The target was a peptidase M41 domain-containing protein from Photobacterium kishitanii: MLYDEKPSFGRIVEDLKLAATHEAGHLHVLRQKNITSFVTFSLAEKETLENWKFCRCVYGSVSYEVNDFAKLTTTEQRIIGLAGLAAELFSDDLTEQSLAAEIMNVLENDPAMVSNSDKALIQRKEGDVTLDDALATSKIVIQGWKDISKEAESIMNENLPIIIFEYSNA

The starting binder was a nanobody, numbered here sequentially along its chain: QVKLEESGGGLVQAGGSLRLSCAASGSTHRIRFMGWFRQAPGKEREFVADIFLFDGETYYADSVKGRFTIYRDNYKNTVYLQMNSLKPEDTAVYYCNAALRYSLKQYWGQGTQVTVSS

The two are predicted to dock like this:
């Protein structure tokens, strides 16, 4: 009896916190570009939870005004696409260089950590994103961390009761 | 990359105690679980204990419940396995394990020998 078939509440709380931080990263850059955007969250499907130790139990999604997004350069679109992952990977002891290295490491070695929607945002196949893309994104996230973390906390507070209720009735 | 360094193994008489330590270094922010596995000669590696780093919840194999305790240092990426009431059946190489969130990738220490004599 190593693990339950069902994720613990602590697992759900951690995954919502990570998802909220991830989406706050996207929002931060989208708002800098004056693009109307919002976020939503959902529990993972039961089948995805078979190996809950390694999977996300809570998914986030960012929605944005498509016509405004389409006006951005490819580099700007990539930065928005990477901003969620960058925020999720951020830690107080990281520099711009080390956060960028972590981004590149995840993209190369743990691509399952990156959602299909995020992959679409950065318009990449494996290996297409450059270190310069990751460095630019890391700079924005580190410089904006106070605002990103405040947004993540607000998102967490708004969504935690909803997600816990859904999980309790699943 | 994550690097795991174990210590604390050795020889002990049955009924005795040992404490194993494992320190994680490198890209540690993604570590979700740290724990211990063991492998006796000619046997498959088996789970011993695990700790969920977010909230400290612990998990144990039935064979060690009540005798072993896993816990973490609040200020370091270090976990400990306190092994009490040791039996000859506990003789094995003990491996530290770290599991990353959202990845099937796991990291393993070099192993530390625990030998329990009659």
């Amino acid at each position: 009896m190593l693990y339950d078939e069902k994720p613990s509440f602590g697992r759900i709380v951690e995954d919502l916190k990570l998802a909220a931080t991830h989406e706050a990263g996207h929002l931060h850059v989208l708002r800098q570009k004056n693009i109307t955007s919002f976020v939503t969250f959902s529990l993972a499907e039961k089948e995805t939870l078979e190996n809950w130790k390694f999977c996300r139990c809570v998914y986030g999604s960012v929605s944005y005004e498509v016509n405004d997004f389409a006006k951005l350069t490819t580099t700007e679109q990539r930065i928005i696409g990477l901003a969620g992952l960058a925020a999720e990977l951020f830690s107080d002891d990281l520099t711009e260089q080390s956060l960028a290295a972590e981004i590149m490491n995840v993209l190369e070695n743990d691509p399952a950590m990156v959602s299909n929607s995020d992959k679409a945002l950065i318009q990449r196949k494996e290996g297409d994103v450059t270190l310069d893309d990751a460095l630019a994104t890391s700079k924005i996230v580190i410089q904006g961390w106070k605002d990103i973390s405040k947004e993540a906390e607000s998102i967490m507070n708004e969504n935690l009761p909803i997600i816990i209720f859904e999980y309790s009735n699943a | 990359q994550v690097k795991l360094e174990e210590s604390g193994g050795g020889l002990v008489q049955a009924g005795g105690s040992l404490r194993l330590s494992c320190a994680a270094s490198g890209s540690t922010h993604r570590i979700r679980f740290m724990g211990w596995f063991r492998q006796a000669p000619g046997k498959e590696r088996e789970f011993v204990a695990d700790i969920f780093l977010f909230d400290g919840e612990t998990y144990y194999a039935d064979s060690v419940k009540g005798r072993f305790t896993i816990y973490r240092d609040n200020y370091k990426n270090t976990v400990y396995l306190q092994m009490n009431s040791l039996k000859p059946e506990d003789t094995a190489v003990y491996y530290c394990n770290a599991a990353l969130r959202y990845s099937l990738k796991q990291y393993w220490g070099q192993g530390t020998q625990v030998t329990v004599s009659s």

The site combined a helical face of the target, bearing Arg11, Glu14, Asp15 and Leu18, with a loop running through Trp52, Lys53 and Phe54 and a patch around Leu89, Asp110 and Met113. All three of the binder's CDR loops reached this mixture of charged and nonpolar groups. Every structure and binding outcome described here was computed, and none was measured.

The first step made the replacements Arg30→Phe and Tyr102→Gln in the binder, and the model judged the result less likely to bind. Arg30 in CDR1 had formed a salt bridge with target Asp110, while Tyr102 in CDR3 had hydrogen-bonded to target Asp15 and lain against Leu18 and Met113. The variant could not be placed reliably, so its contacts were unknown. The starting design remained the current lead.

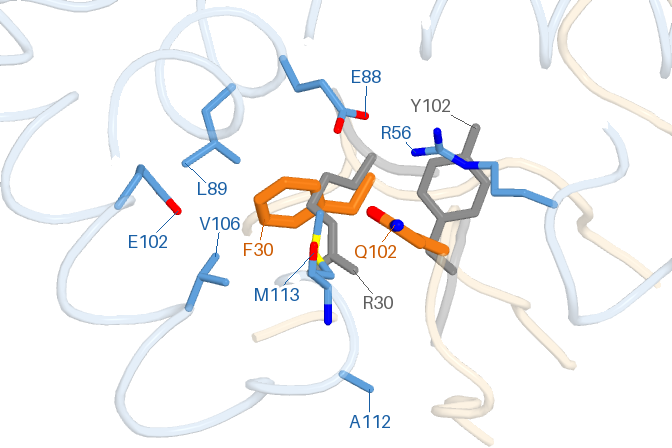
Arg30→Phe and Tyr102→Gln near target Arg56, Leu89 and Met113, with old side chains gray, new ones orange and target residues blue. Here and below, any dashes link polar atoms that lie close in one sampled model; only those that persist from model to model count as bonds in the text.

Arg32→Leu with Phe52→Arg made binding far less likely in the model. Arg32 in CDR1 had paired with target Glu14 and Asp15, and Phe52 in CDR2 had rested on target Gly10, Arg11 and Glu14. No dependable pose emerged. Removing a positive charge from the acidic pair and adding one beside target Arg11 were both plausible causes.

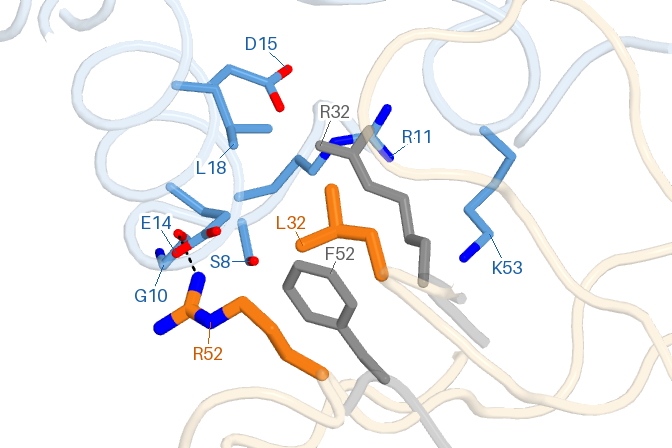
Arg32→Leu and Phe52→Arg beside target Arg11, Glu14 and Asp15.

After Phe52→Leu and Tyr59→Ile, both in CDR2, the predicted chance of binding was about the same. Leu52 kept only target Arg11 among the ring's former partners, while Ile59 settled against target Tyr3, which the tyrosine had only grazed. A smaller hydrophobic residue thus seemed tolerable at position 52, but neither replacement was kept.

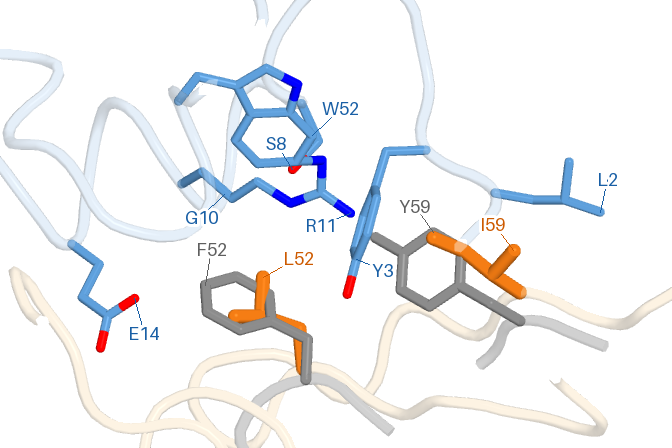
Phe52→Leu and Tyr59→Ile with target Tyr3, Arg11 and Trp52.

Leu104→Arg and Gln106→Glu, in CDR3, gave a design more likely to bind, by the model. Both positions lay against target Phe54 before and after, so the contacts did not explain the gain. The pair was carried forward as the current lead.

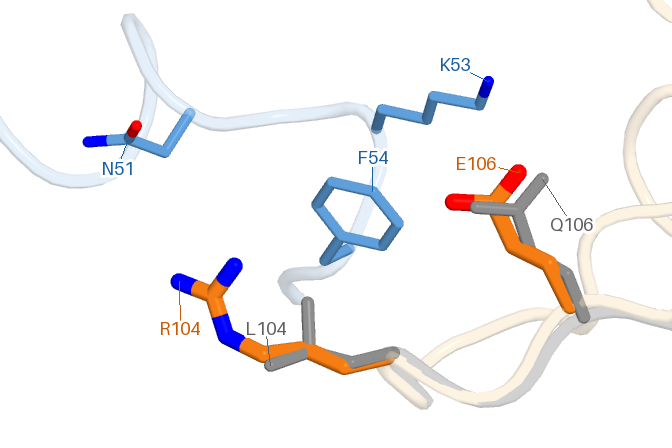
Leu104→Arg and Gln106→Glu near target Asn51, Lys53 and Phe54.

The next step combined Tyr59→Leu with Ala99→Gly, and the model found the design far more likely to bind. Leu59 gave up most of the tyrosine's contact with target Tyr3 and Trp52, and Gly99 in CDR3 had no stable partner. Elsewhere, however, binder Arg32 gained hydrogen bonds to the backbone of target Trp52 and Lys53 and stopped pressing against Arg11. Removing the alanine methyl group near target Lys53 may have allowed this rearrangement, although neither replacement was tested alone. Both entered the current lead.

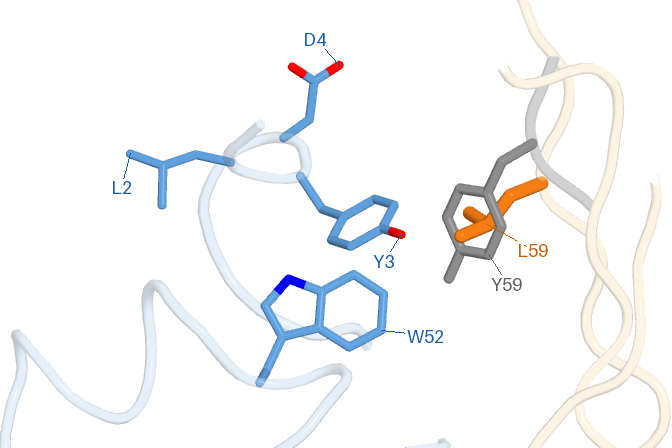
Tyr59→Leu beside target Leu2, Tyr3 and Trp52.

With Arg30→Leu and Phe33→Leu in CDR1, predicted binding became less likely. Leu30 still touched target Leu89 but could not form the salt bridge to Asp110. Leu33 only brushed target Lys53, where the aromatic ring had covered both Lys53 and Phe54. Either the lost charge or the lost surface could have mattered, and the variant was dropped.

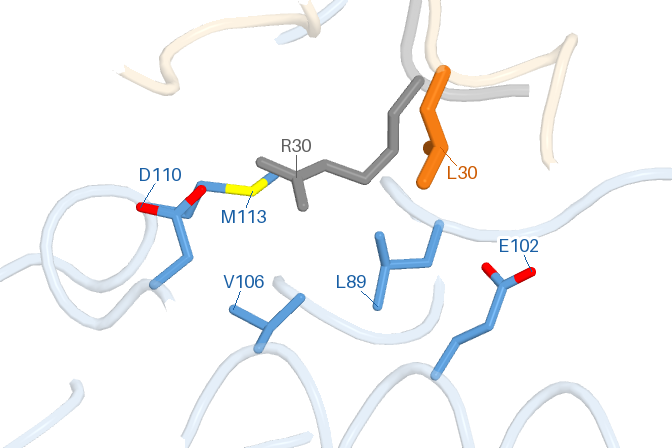
Arg30→Leu near target Leu89, Asp110 and Met113.

Leu59→Tyr and Arg101→His raised the modelled likelihood of binding. The restored tyrosine again lay against target Tyr3 and Trp52. His101 in CDR3 stayed on target Leu18 and exchanged the arginine's hydrogen bond to the Glu88 backbone for one to Glu14. Binder Ser27, His29 and Ser103 also gained hydrogen bonds. This design became the current lead, and its success with tyrosine back in place suggested that the earlier gain had not depended on Leu59.

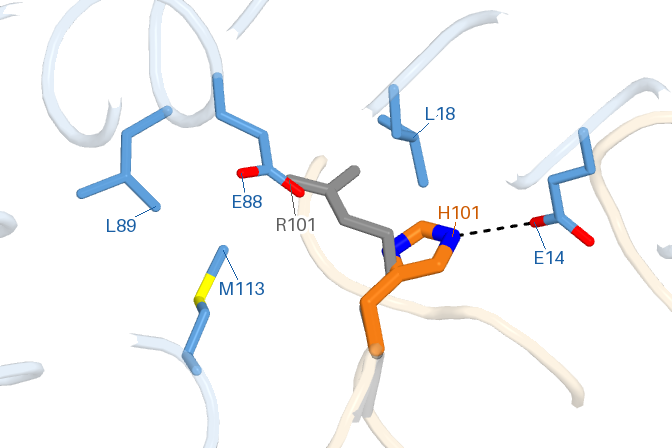
Arg101→His among target Glu14, Leu18 and Glu88.

A binder carrying Phe54→Ala and Tyr102→Ile was far less likely to bind, by the model. Its Phe54, in CDR2, had spanned Val13, Glu14 and Lys17 on the target helix, whereas alanine reached only Glu14. Ile102 left target Asp15 for the region around Leu85, Leu89 and Val106. The salt bridges from binder Arg30 to target Asp110 and from binder Arg32 to target Glu14 also disappeared. The hold on the helix had probably loosened, and the pair was rejected.

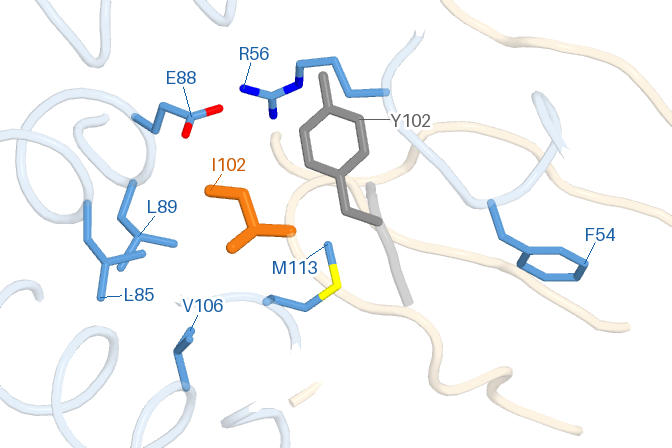
Tyr102→Ile with target Leu85, Leu89, Val106 and Met113.

His101→Arg with Tyr102→Gly left the design about as likely to bind in the model. Both new residues made only glancing contacts, and binder Arg30 lost its salt bridge. New contacts from binder Arg30 and Ser103 to target Met113, and from binder Lys105 to target Asp110, may have compensated. The current lead was unchanged, but the step showed that a residue as well connected as Tyr102 could be dispensable in some settings.

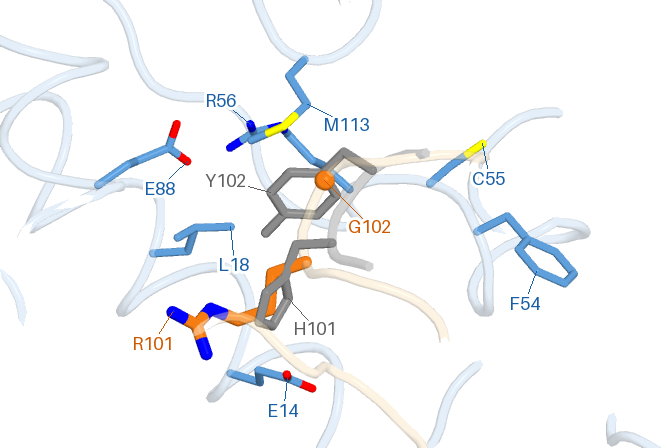
His101→Arg and Tyr102→Gly near target Glu14, Leu18, Arg56 and Met113.

Tyr102→Phe and Arg104→Glu made no appreciable difference to the predicted likelihood of binding. Lacking a hydroxyl, Phe102 lost the hydrogen bond to target Asp15 but preserved most of the ring's packing. Glu104 hydrogen-bonded to target Asn51 and leaned on Phe54, both of which the arginine had only skimmed. Position 104 apparently did not require a positive charge. Neither replacement was adopted.

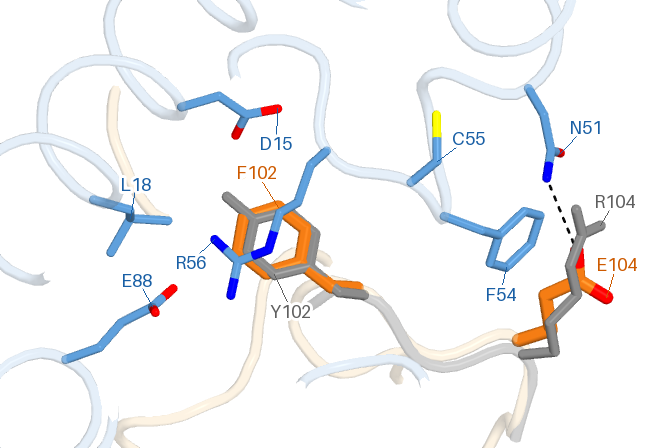
Tyr102→Phe and Arg104→Glu with target Asp15, Leu18, Asn51 and Phe54.

In CDR2, Asp55→Arg and Glu57→Tyr produced a design that the model rated far less likely to bind. Both acidic residues had formed salt bridges with target Arg11, and Glu57 had also hydrogen-bonded to target Ser8. The variant had no trustworthy pose and was discarded. Stripping Arg11 of these partners while placing another arginine nearby probably turned attraction into repulsion.

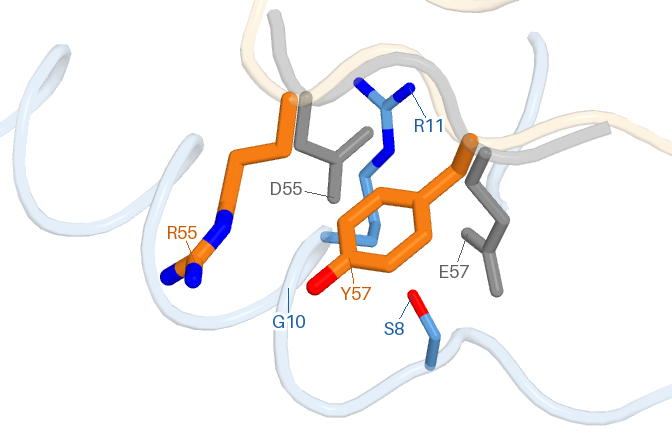
Asp55→Arg and Glu57→Tyr beside target Ser8, Gly10 and Arg11.

When Phe52→Pro accompanied Tyr102→Phe, binding was predicted to be far less likely, and the current lead stood. Binder Phe52 had been lying against target Arg11, Trp52 and Lys53, and the new contacts could not be established. Because Phe102 had been tolerated earlier, suspicion fell on the proline, which removed the aromatic surface and may have distorted the CDR2 backbone.

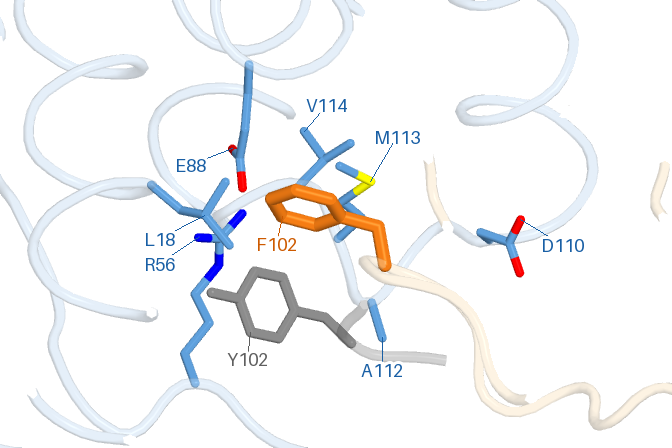
Tyr102→Phe, overlaid on the earlier design's pose, near target Leu18, Arg56 and Met113.

His29→Tyr and Arg104→Ser lowered the computed likelihood of binding. Tyr29 in CDR1 touched target Ser91 and Leu94 but lacked the histidine's hydrogen bond to the Leu89 backbone. The backbone of Ser104 hydrogen-bonded to target Asp110, which lost its salt bridge with binder Arg30, and binder Tyr102 switched its hydrogen bond from target Asp15 to Glu88. The rearranged polar network seemed a poorer fit, and the pair was set aside.

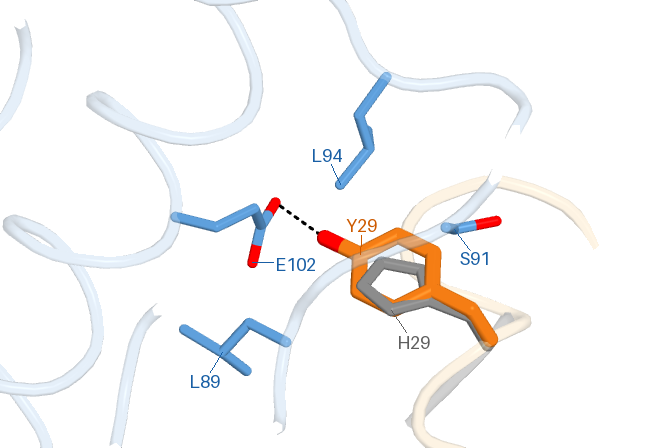
His29→Tyr among target Leu89, Ser91 and Leu94.

Phe52→His together with Asp55→Ile left the binder far less likely to bind, by the model. His52 scarcely reached the target, and Ile55 lay against target Gly10 and Arg11 with no charge to offer the arginine. The whole binder shifted, and its Arg30 parted from target Asp110. The result was consistent with a preference for hydrophobic bulk at position 52 and an acid at 55, though it could not separate the two. The current lead was retained.

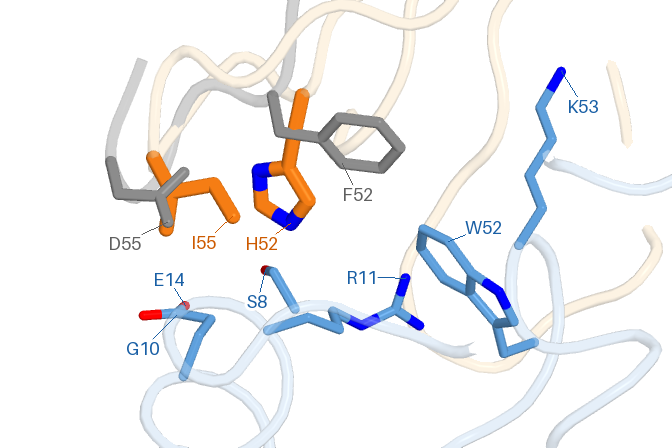
Phe52→His and Asp55→Ile with target Gly10, Arg11, Trp52 and Lys53.

For Leu53→Arg and His101→Tyr, the model found binding far less likely. Leu53 in CDR2 had made no lasting contact, whereas His101 had engaged target Glu14 and Leu18. Tyrosine might have fitted poorly where histidine and the flexible arginine had been accepted, or Arg53 might have disturbed CDR2. Without a reliable pose the cause stayed open, and neither was kept.

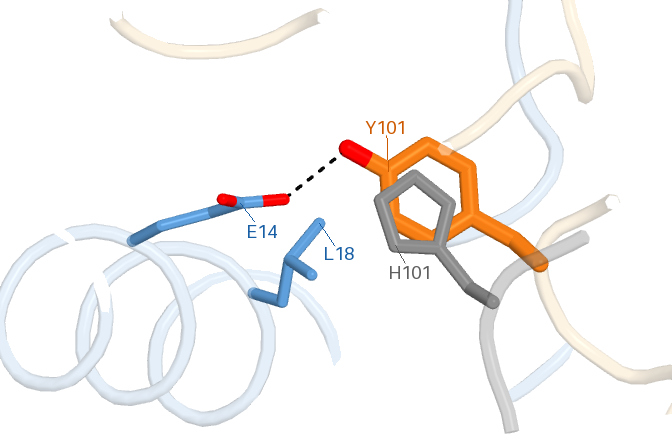
His101→Tyr beside target Glu14 and Leu18.

Pairing Tyr102→Phe with Lys105→Arg made the design neither more nor less likely to bind in the model. Phe102 kept the tyrosine's packing without its hydrogen bond, and Arg105 formed a salt bridge to target Asp110 where the lysine had had no steady partner. The added bridge brought no net benefit, so the current lead stayed in place.

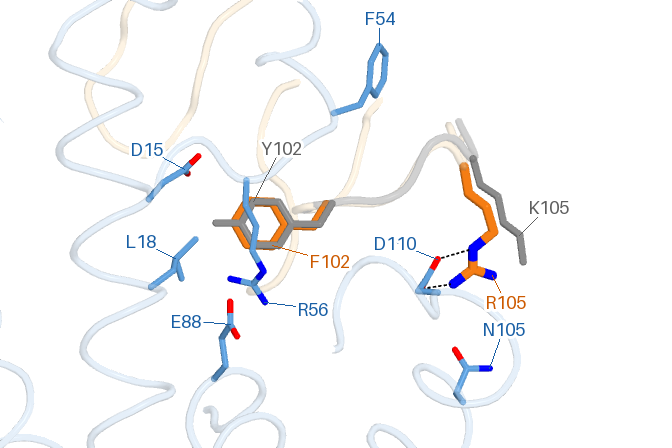
Tyr102→Phe and Lys105→Arg near target Asp15, Leu18 and Asp110.

Arg32→Lys and Arg104→Gly sharply reduced the predicted likelihood of binding. Lys32 preserved the hydrogen bonds to the backbone of target Trp52 and Lys53 but lost the salt bridges to Glu14 and Asp15. Arginine's broad guanidinium group could apparently link loop and helix in a way that lysine's amine could not. Arg104 had made little contact, although glycine there might also have loosened CDR3. The variant was not pursued.

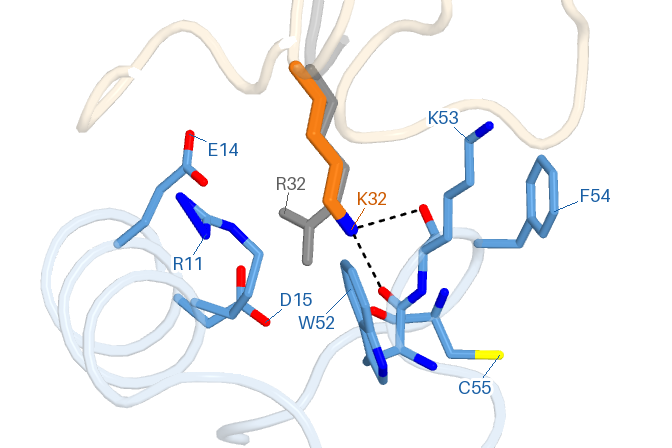
Arg32→Lys among target Glu14, Asp15, Trp52 and Lys53.

With Asp50→Leu and Arg104→Ile, the design was far less likely to bind, by the model, and the current lead held. Asp50 in CDR2 had hydrogen-bonded to target Tyr3 and formed a salt bridge with Lys53, neither of which a leucine side chain could do. No reliable pose was obtained, but that loss seemed a likelier cause than the change at the lightly engaged position 104.

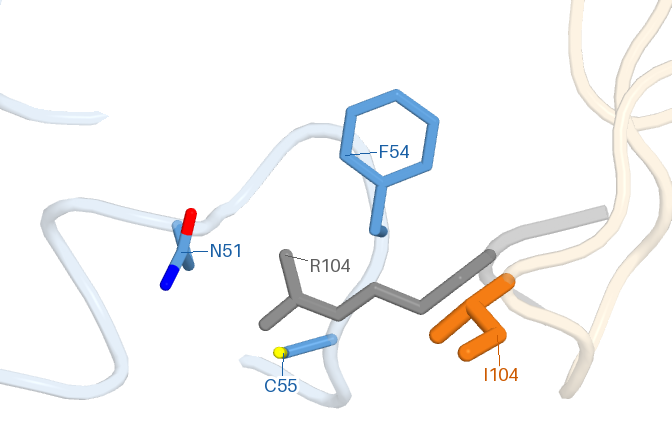
Arg104→Ile, overlaid on the earlier design's pose, near target Asn51, Phe54 and Cys55.

The best design overall carried Ala99→Gly, Arg101→His, Leu104→Arg and Gln106→Glu. By the model it was far more likely to bind than the starting nanobody, and its interface was predicted with confidence.

Its sequence was: QVKLEESGGGLVQAGGSLRLSCAASGSTHRIRFMGWFRQAPGKEREFVADIFLFDGETYYADSVKGRFTIYRDNYKNTVYLQMNSLKPEDTAVYYCNAGLHYSRKEYWGQGTQVTVSS

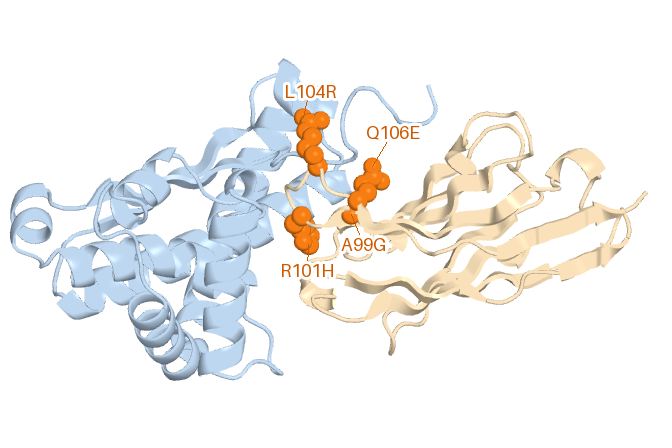
The final complex, with the target pale blue, the binder pale orange and side chains that differ from the start shown as orange spheres.

Taken together, the predictions favored a binder that matched the target's charges locally, although paired replacements left each individual role an inference. Binder Arg32 joined target Glu14 and Asp15 to the neighbouring loop backbone, binder Asp50 met target Tyr3 and Lys53, and binder Asp55 and Glu57 paired with target Arg11. Around these, the model preferred large hydrophobic side chains at binder positions 33, 52 and 54, with His29 and Arg30 beside target Leu89.

In CDR3, the favored combination was Gly99, His101 against the target helix, and Arg104 with Glu106 near the target loop. Positions 102, 104 and 105 accepted some variation without improving. The replacements to avoid, on these predictions, were those that removed or reversed the CDR2 acids, put proline or a polar residue at position 52, trimmed the rings at 33 or 54, or exchanged Arg32, even for a lysine of the same charge.